# Mutating a nanobody against a plasmid stabilization system protein

The starting design is a 114-residue nanobody (VHH) that sits with all three CDR loops against a plasmid stabilization system protein from Nitrososphaerota, or possibly one domain of it.

Target sequence: MDVVGDKRDFNPVYEGLSDGPIKNVVKEIIKALKDDSIVGEHIRRNQIPQYYIQRHNIQILYRVALPQQWRLIYTFHTFNEGEKPKALLLELMNHDKYNKRFGYFKKASS

Starting nanobody: QVQLVESGGGLVQVGGSLRLSCVVSGSTLNAYLMGWYRQAPGKRREMVADITLFGTTDYAGSVKGRFTISRDNAKKTSYLQMNNVKPEDTGVYYCRLAEDPDYWGQGTQVTVSS

This is the structural model for those sequences.
């Protein structure tokens, strides 16, 4: 399937990575998606952060653990009626940003 | 309920070899990323090796060329082949299944002696 990166949360982060294990694994995942292989964990609809629903109007989310506790978030989307769905790479992030996005670590309120 | 069970730890002489195994039970999923971490007394737990579902590996610089990670996806098992061990390799070795939340084994002790 075609693979498209989000211009805000994926493309700049990916292009800003130096050569290394995170970038190599993201390339592997892109190749797998282009070969119609689904990878990673399907996130249950009630566990999808509102950020992605509001920004992308999606109901399906996948998460892939990467080296150094990074995460790739992606979905499938049909841009035009009757076309094959595309993989949309939504966000590439480090461990701290991932925990904040998914709400797994909340600061104690003051 | 996901469980990770490490085996193969023990006493090994400097320059020797040891093979660690980690079996995942209680899950029908193959995690994309599996790994091995270690912790020496008084130190933070550190990454040793990672392996993806498709066999792409990454190693800590201190073990590169000496350790080899592999996985058998049908058995839901990862392996760490430790060769030419050094005293600095002493510690508790944990296997990791990179899910959400991350799953960790209880650890297996590796002690390198001269």
């Amino acid at each position: 399937m075609d693979v498209v990166g989000d211009k805000r949360d994926f493309n700049p982060v990916y292009e800003g990575l130096s050569d290394g294990p995170i970038k190599n694994v993201v390339k592997e995942i892109i190749k797998a998606l282009k070969d119609d292989s689904i990878v990673g964990e399907h996130i249950r609809r009630n566990q999808i952060p509102q950020y992605y629903i509001q920004r992308h109007n999606i109901q399906i989310l996948y998460r892939v653990a990467l080296p150094q506790q990074w995460r790739l978030i992606y979905t499938f989307h049909t841009f035009n009626e009757g076309e094959k769905p595309k993989a949309l790479l939504l966000e590439l992030m480090n461990h701290d940003k991932y925990n904040k996005r998914f709400g797994y670590f909340k600061k104690a309120s003051s | 309920q996901v469980q990770l069970v490490e085996s193969g730890g023990g006493l090994v002489q400097v320059g020797g070899s040891l093979r660690l195994s980690c079996v995942v039970s209680g899950s029908t999923l193959n995690a994309y990323l599996m790994g091995w971490y270690r912790q020496a007394p008084g130190k933070r737990r550190e990454m040793v090796a990672d392996i993806t579902l498709f066999g792409t590996t990454d190693y800590a610089g201190s073990v590169k060329g000496r350790f080899t990670i592999s996985r058998d996806n049908a058995k839901k098992t990862s392996y760490l082949q430790m060769n030419n061990v050094k005293p600095e390799d002493t510690g508790v070795y944990y296997c990791r299944l990179a899910e959400d939340p991350d799953y960790w084994g209880q650890g297996t002790q590796v002690t390198v002696s001269s």

Numbering is sequential along each chain, rather than by an antibody scheme. Every structure and outcome here is a computed prediction, untested by experiment.

In CDR1, Y32 lies against target V25, I29, V39 and V64, while L33 rests on target L66 and P67. CDR2 runs along a target helix, where its T52 and T56 join Y32 in hydrogen-bonding to target E28. In CDR3, D100 forms a salt bridge with target R63, and E99 sits near target E41.

All mutations are in the nanobody. Each mutant is compared with the parent, the best design so far.

## D102W

D102, in CDR3, only grazes target Q69 and R71. With the parent as the baseline, D102W sharply lowers predicted affinity. The mutant has no reliable pose, perhaps because a bulky indole suits this polar edge poorly.

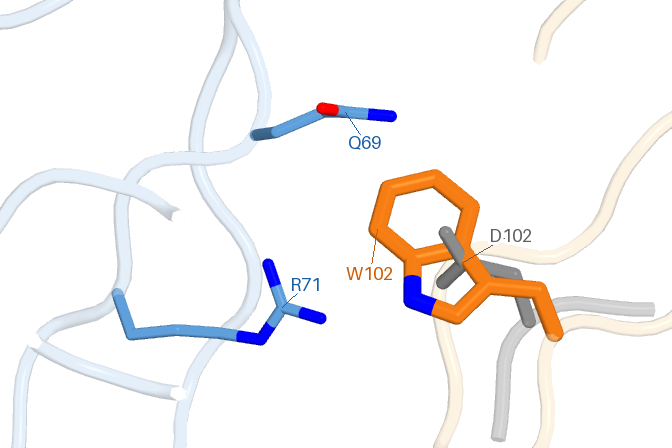
D102W near target Q69 and R71, with the old side chain gray, the new one orange and target residues blue. The close-ups each come from a single predicted structure, whose polar contacts are dashed; the text goes by what most predictions agree on, which may be fewer bonds.

## D50N

D50, in CDR2, makes only marginal contact with target P67. D50N is expected to lower affinity greatly, and no dependable pose emerges. So faint a contact does not explain the loss.

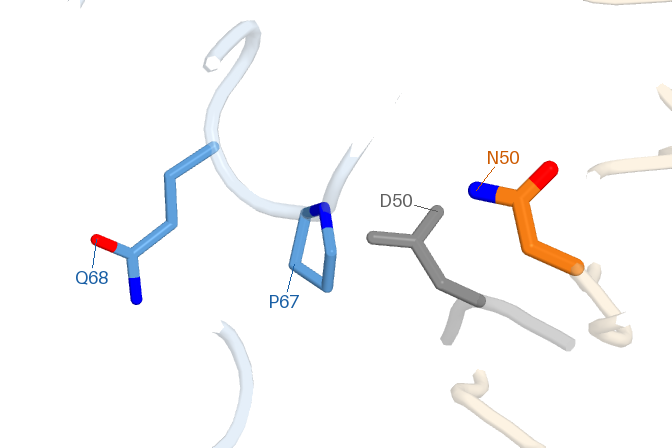
D50N near target P67 and Q68.

## A98P

Nanobody A98, in CDR3, brushes target A65. The A98P variant shows improved predicted binding and becomes the parent. Proline settles against A65, and D100 gains a backbone hydrogen bond to target E41, though L33 slips off target P67. The ring probably adds packing while stiffening the loop.

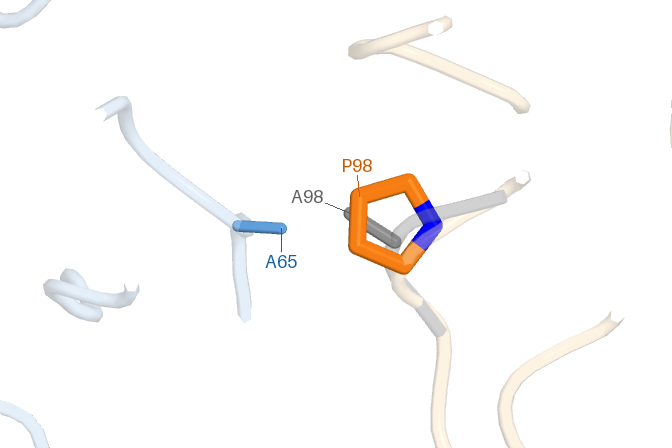
A98P beside target A65.

## Y32K/T56G/D58T

Y32 covers the target's hydrophobic patch and, like T56, hydrogen-bonds to target E28. D58 rests on target P21. Honestly, this mutant looks like a big step backward in predicted binding. It has no credible pose. Lysine is plausibly a poor match for valines and isoleucine, but any of the three mutations could be responsible.

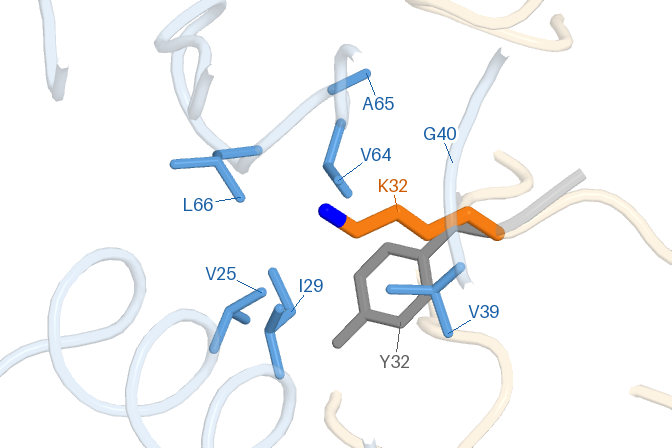
Y32K laid onto the parent's pose, near target V25, I29, V39 and V64.

## Y32S/L33F/D100W

Along with Y32, this mutant changes L33, now against target A65 and L66, and D100, which contacts target R63, E41 and Y98. On this prediction, Y32S/L33F/D100W would make binding much weaker. No clear pose is found. Lost aromatic packing, added bulk and a missing salt bridge may all contribute.

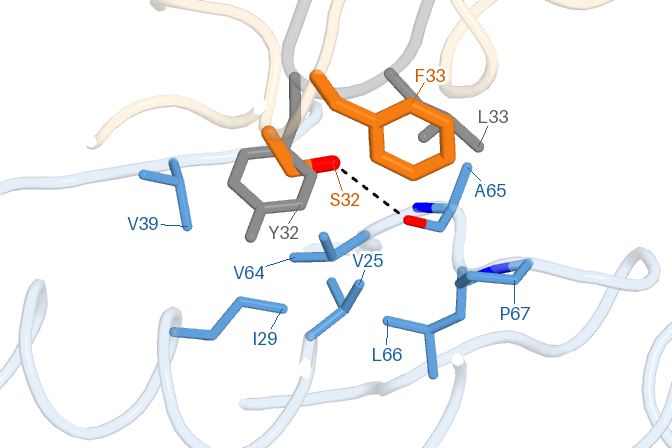
Y32S/L33F near target V25, I29, V64, L66 and P67.

## E99A/D100G/P101D

E99 lies near the like-charged target E41, D100 pairs with target R63, and P101 has no lasting contact. With E99A/D100G/P101D in place, predicted binding is far weaker than for the parent. A99 scarcely reaches E41, and D101 finds no partner. G100 keeps the backbone bond to E41 but loses target R63 and Y98. Adding glycine while removing proline may also loosen CDR3.

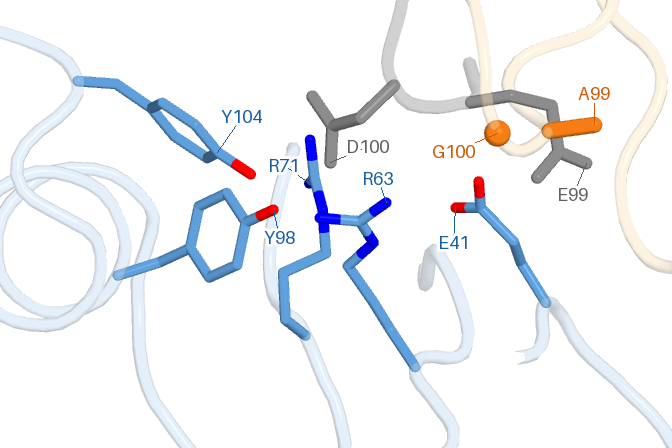
D100G/E99A near target E41, R63 and Y98.

## F54S/D58L/E99K

F54, in CDR2, lies across target E28, A32 and V39. D58 touches target P21, and E99 neighbors target E41. Against the parent, F54S/D58L/E99K lowers predicted affinity steeply, leaving no trustworthy pose. Lysine ought to complement E41, so the lost phenyl ring is a reasonable but unproven suspect.

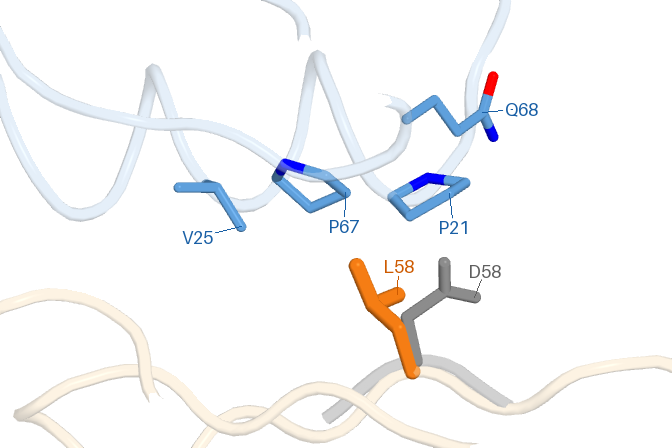
D58L laid onto the parent's pose, near target P21 and V25.

## F54V

Here F54 alone changes, at its site over target E28, A32 and V39. F54V is expected to cut affinity severely. The mutant cannot be placed reliably. Valine is hydrophobic too, but it is short and branches at the β-carbon, so it may fit poorly against the helix.

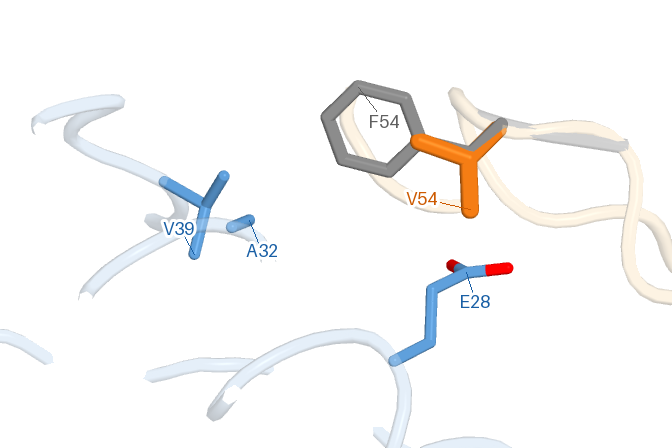
F54V laid onto the parent's pose, near target E28, A32 and V39.

## N30S

N30, in CDR1, has no persistent target contact. The N30S variant shows essentially unchanged predicted binding, and the parent stays. Serine finds no partner either, which suggests that this position contributes little to the interface.

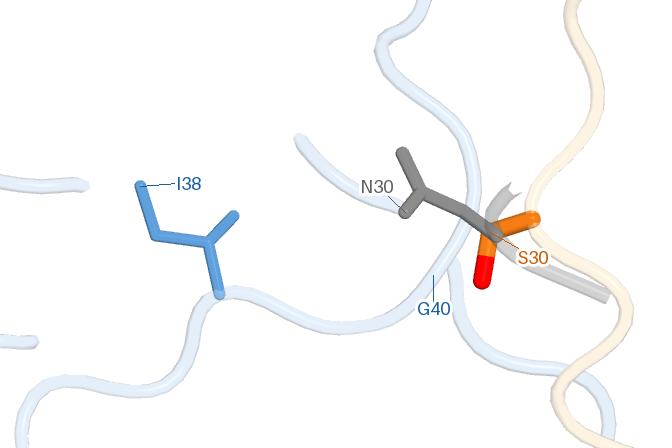
N30S near target I38 and G40.

## F54L

The parent still has F54 against target E28, A32 and V39. The F54L mutant looks like an improvement in predicted binding and is carried forward. Leucine retains only the E28 contact. Elsewhere, L33 regains target P67 and the P98 backbone bonds to target R71, while the P98 contact with target A65 and the D100 backbone bond to target E41 disappear. Leucine may reach further than valine yet let the loops seat better than a ring does.

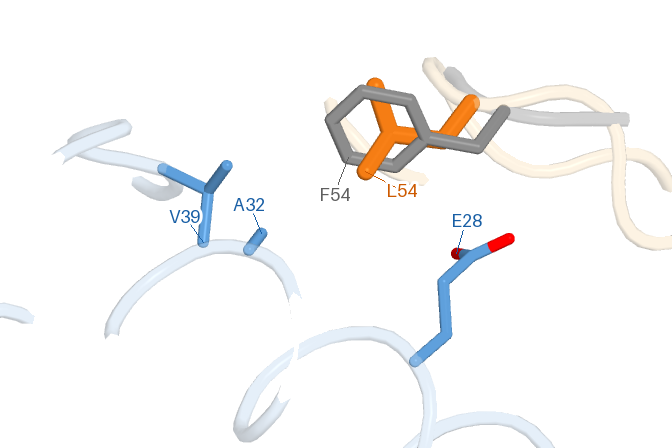
F54L near target E28, A32 and V39.

## L54Y

L54 rests on target E28 alone. On this prediction, L54Y would make binding weaker. Tyrosine recovers target A32 and V39, and P98 returns to target A65. However, L33 loses target P67, P98 loses its bond to target R71, and D100 nears the like-charged target E41. A ring here seems to buy local contacts at the expense of fit elsewhere.

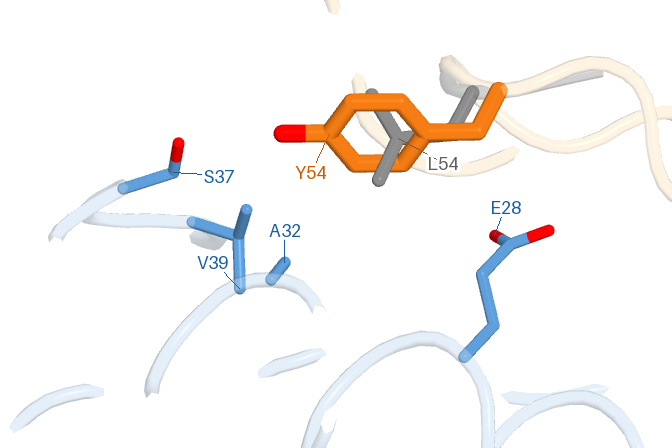
L54Y near target E28, A32 and V39.

## L33Y/R96K/D100Y

L33 sits on target L66 and P67, and R96, in CDR3, hydrogen-bonds to target Q69. D100 forms salt bridges with target R63 and R71. With L33Y/R96K/D100Y in place, modelled binding is much weaker than for the parent. No convincing pose remains. Crowding by the tyrosines or loss of the salt bridges could each account for this.

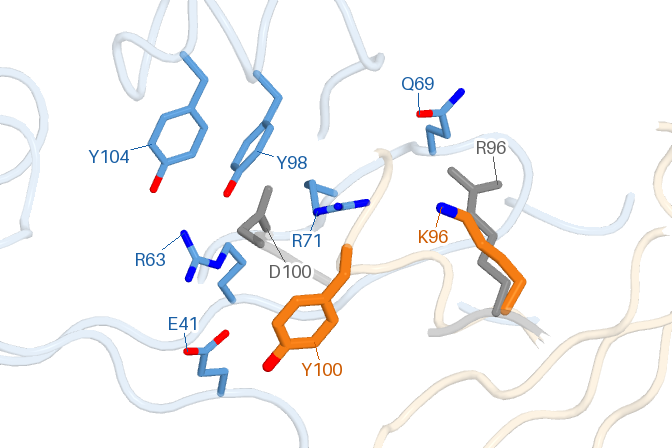
D100Y/R96K laid onto the parent's pose, near target R63, Q69 and R71.

## D58I/E99R/P101Q

D58 touches target P21, E99 still faces target E41, and P101 lacks a steady partner. Relative to the parent, D58I/E99R/P101Q raises predicted affinity, and all three mutations are kept. I58 lies on P21, and Q101 reaches target Y104. R99 forms a salt bridge with E41 and a backbone hydrogen bond to target R71. Meanwhile, D100 lets go of target R63, R96 comes close to R71, and P98 trades R71 for target A65. Turning repulsion into attraction is an appealing explanation, though this mutant cannot apportion credit.

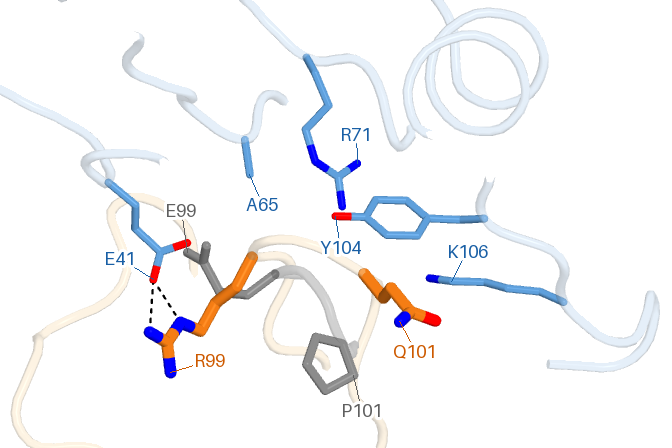
E99R/P101Q near target E41, R71 and Y104.

## L29I/L54M/P98D

L29, in CDR1, skims target E41, while L54 contacts target E28 and P98 contacts target A65. This combination is expected to lower affinity drastically, and its pose is uncertain. Aspartate would remove proline's rigidity and put a charge beside a methyl group, but the other mutations may share the blame.

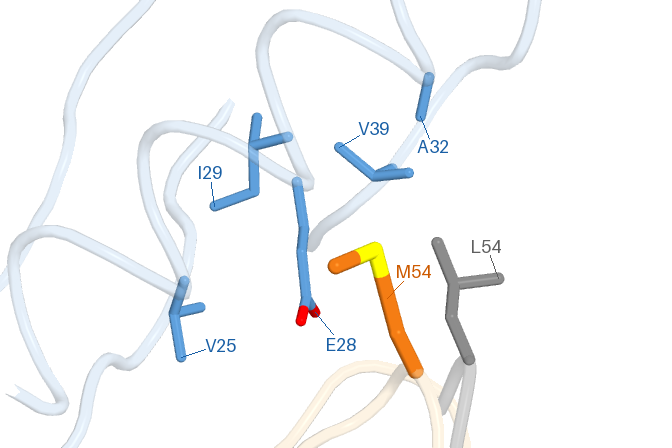
L54M near target E28, A32 and V39.

## L54T

L54 offers a nonpolar surface to target E28. The L54T variant shows greatly reduced predicted binding. Threonine hydrogen-bonds to E28 and T56 leans on it, but T52 loses both its packing and its hydrogen bond there. The new bond may simply displace an existing one. Like valine, threonine is short and β-branched, a shape this position appears to dislike.

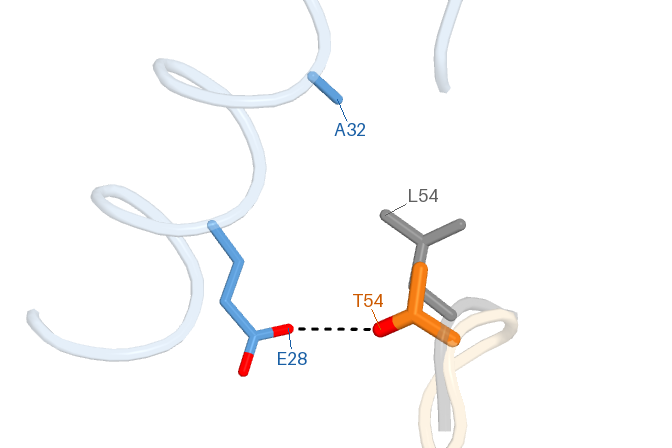
L54T near target E28 and A32.

## R99Y

R99 lies against target E41 and forms a salt bridge with it. The R99Y mutant looks like a step backward in predicted binding. Tyrosine preserves the packing and the backbone bond to target R71, but not the salt bridge. The comparison suggests that the positive charge itself is useful.

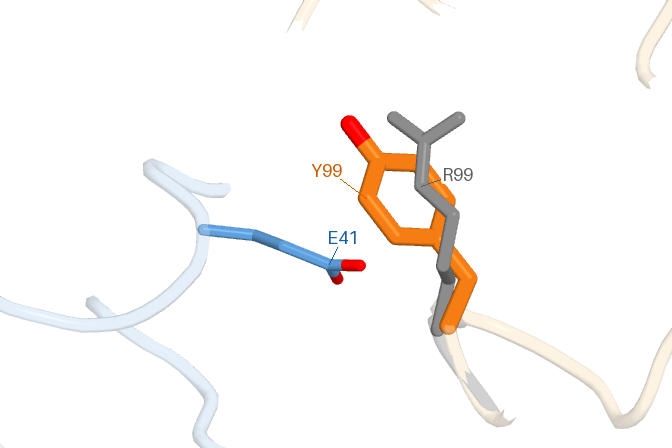
R99Y beside target E41.

## R96S

R96 now sits close to another positive side chain, target R71. On this prediction, R96S would make binding stronger, so it joins the parent. Serine has no stable target contact, while D102 shifts its hydrogen bond from target Q69 to target H95. The gain probably comes from relieving repulsion.

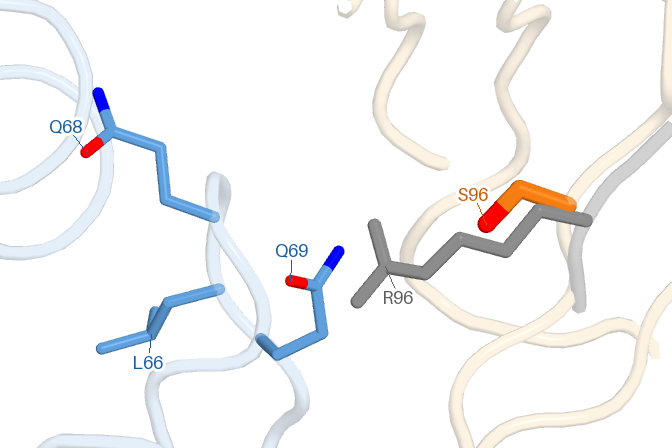
R96S near target L66, Q68 and Q69.

## T52Y

T52 nestles against target V25 and E28 and hydrogen-bonds to the latter. With T52Y in place, predicted binding is far weaker than for the parent. No reliable pose is found, likely because the ring is too large for the space threonine fills.

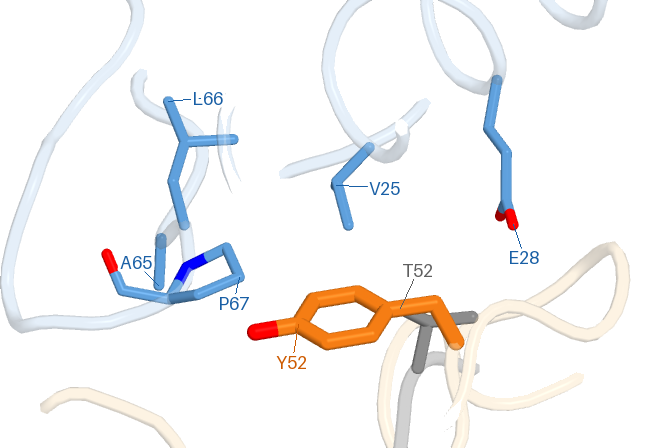
T52Y near target V25, E28 and P67.

## Y32F/T52Q/D100E

Y32 and T52 both hydrogen-bond to target E28, and the D100 backbone bonds to target Y98. Compared with the parent, Y32F/T52Q/D100E lowers predicted affinity heavily, with no well-defined pose. Removing one hydroxyl and replacing another with a longer amide could disrupt the bonding around E28, although D100E may contribute too.

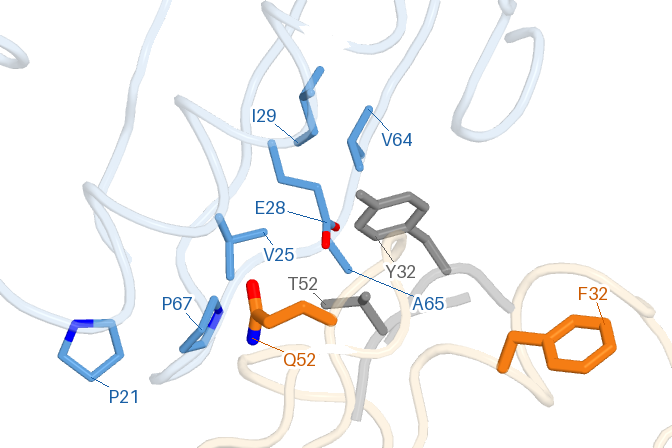
Y32F/T52Q laid onto the parent's pose, near target V25, E28 and I29.

## The final design

The best design carries F54L/D58I/R96S/A98P/E99R/P101Q. It is predicted to bind far better than the start, and its interface is modelled with confidence.

Final nanobody: QVQLVESGGGLVQVGGSLRLSCVVSGSTLNAYLMGWYRQAPGKRREMVADITLLGTTIYAGSVKGRFTISRDNAKKTSYLQMNNVKPEDTGVYYCSLPRDQDYWGQGTQVTVSS

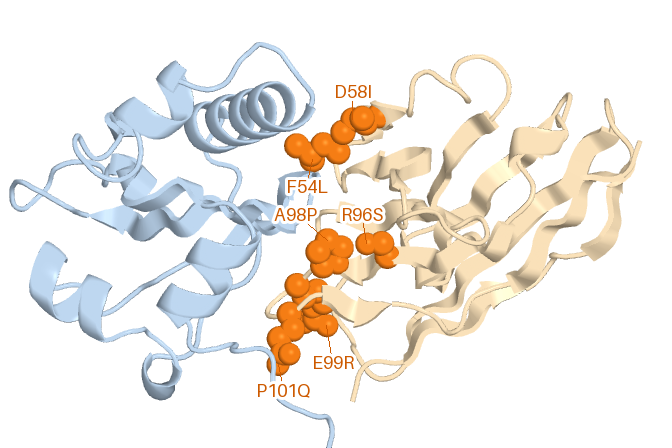
The final complex, with the target pale blue, the nanobody pale orange and side chains that differ from the start as orange spheres.

## What this target wants from a binder

On the helical side, the predictions favor hydroxyl groups around target E28, supplied by nanobody Y32, T52 and T56. Y32 also covers target I29, V39 and V64, while L33 rests on target L66 and P67 and I58 on target P21. Of these nanobody positions, only 52 is tested alone, and it appears to need a compact residue. At 54, leucine does best, aromatics do less well, and valine and threonine do poorly.

In CDR3, the predictions favor proline at 98 against target A65, arginine at 99 opposite target E41, and a small neutral residue at 96. D102 is worth keeping, since it ends up with a salt bridge to target R71 and contacts with target Q69 and H95. Q101 on target Y104, the D100 backbone on target Y98 and framework Y37 on target Q69 complete the interface.

The predictions argue against like charges facing each other, large rings at 52 or 102, and replacing D50 with asparagine. They also show that a residue with more contacts is not always the better choice.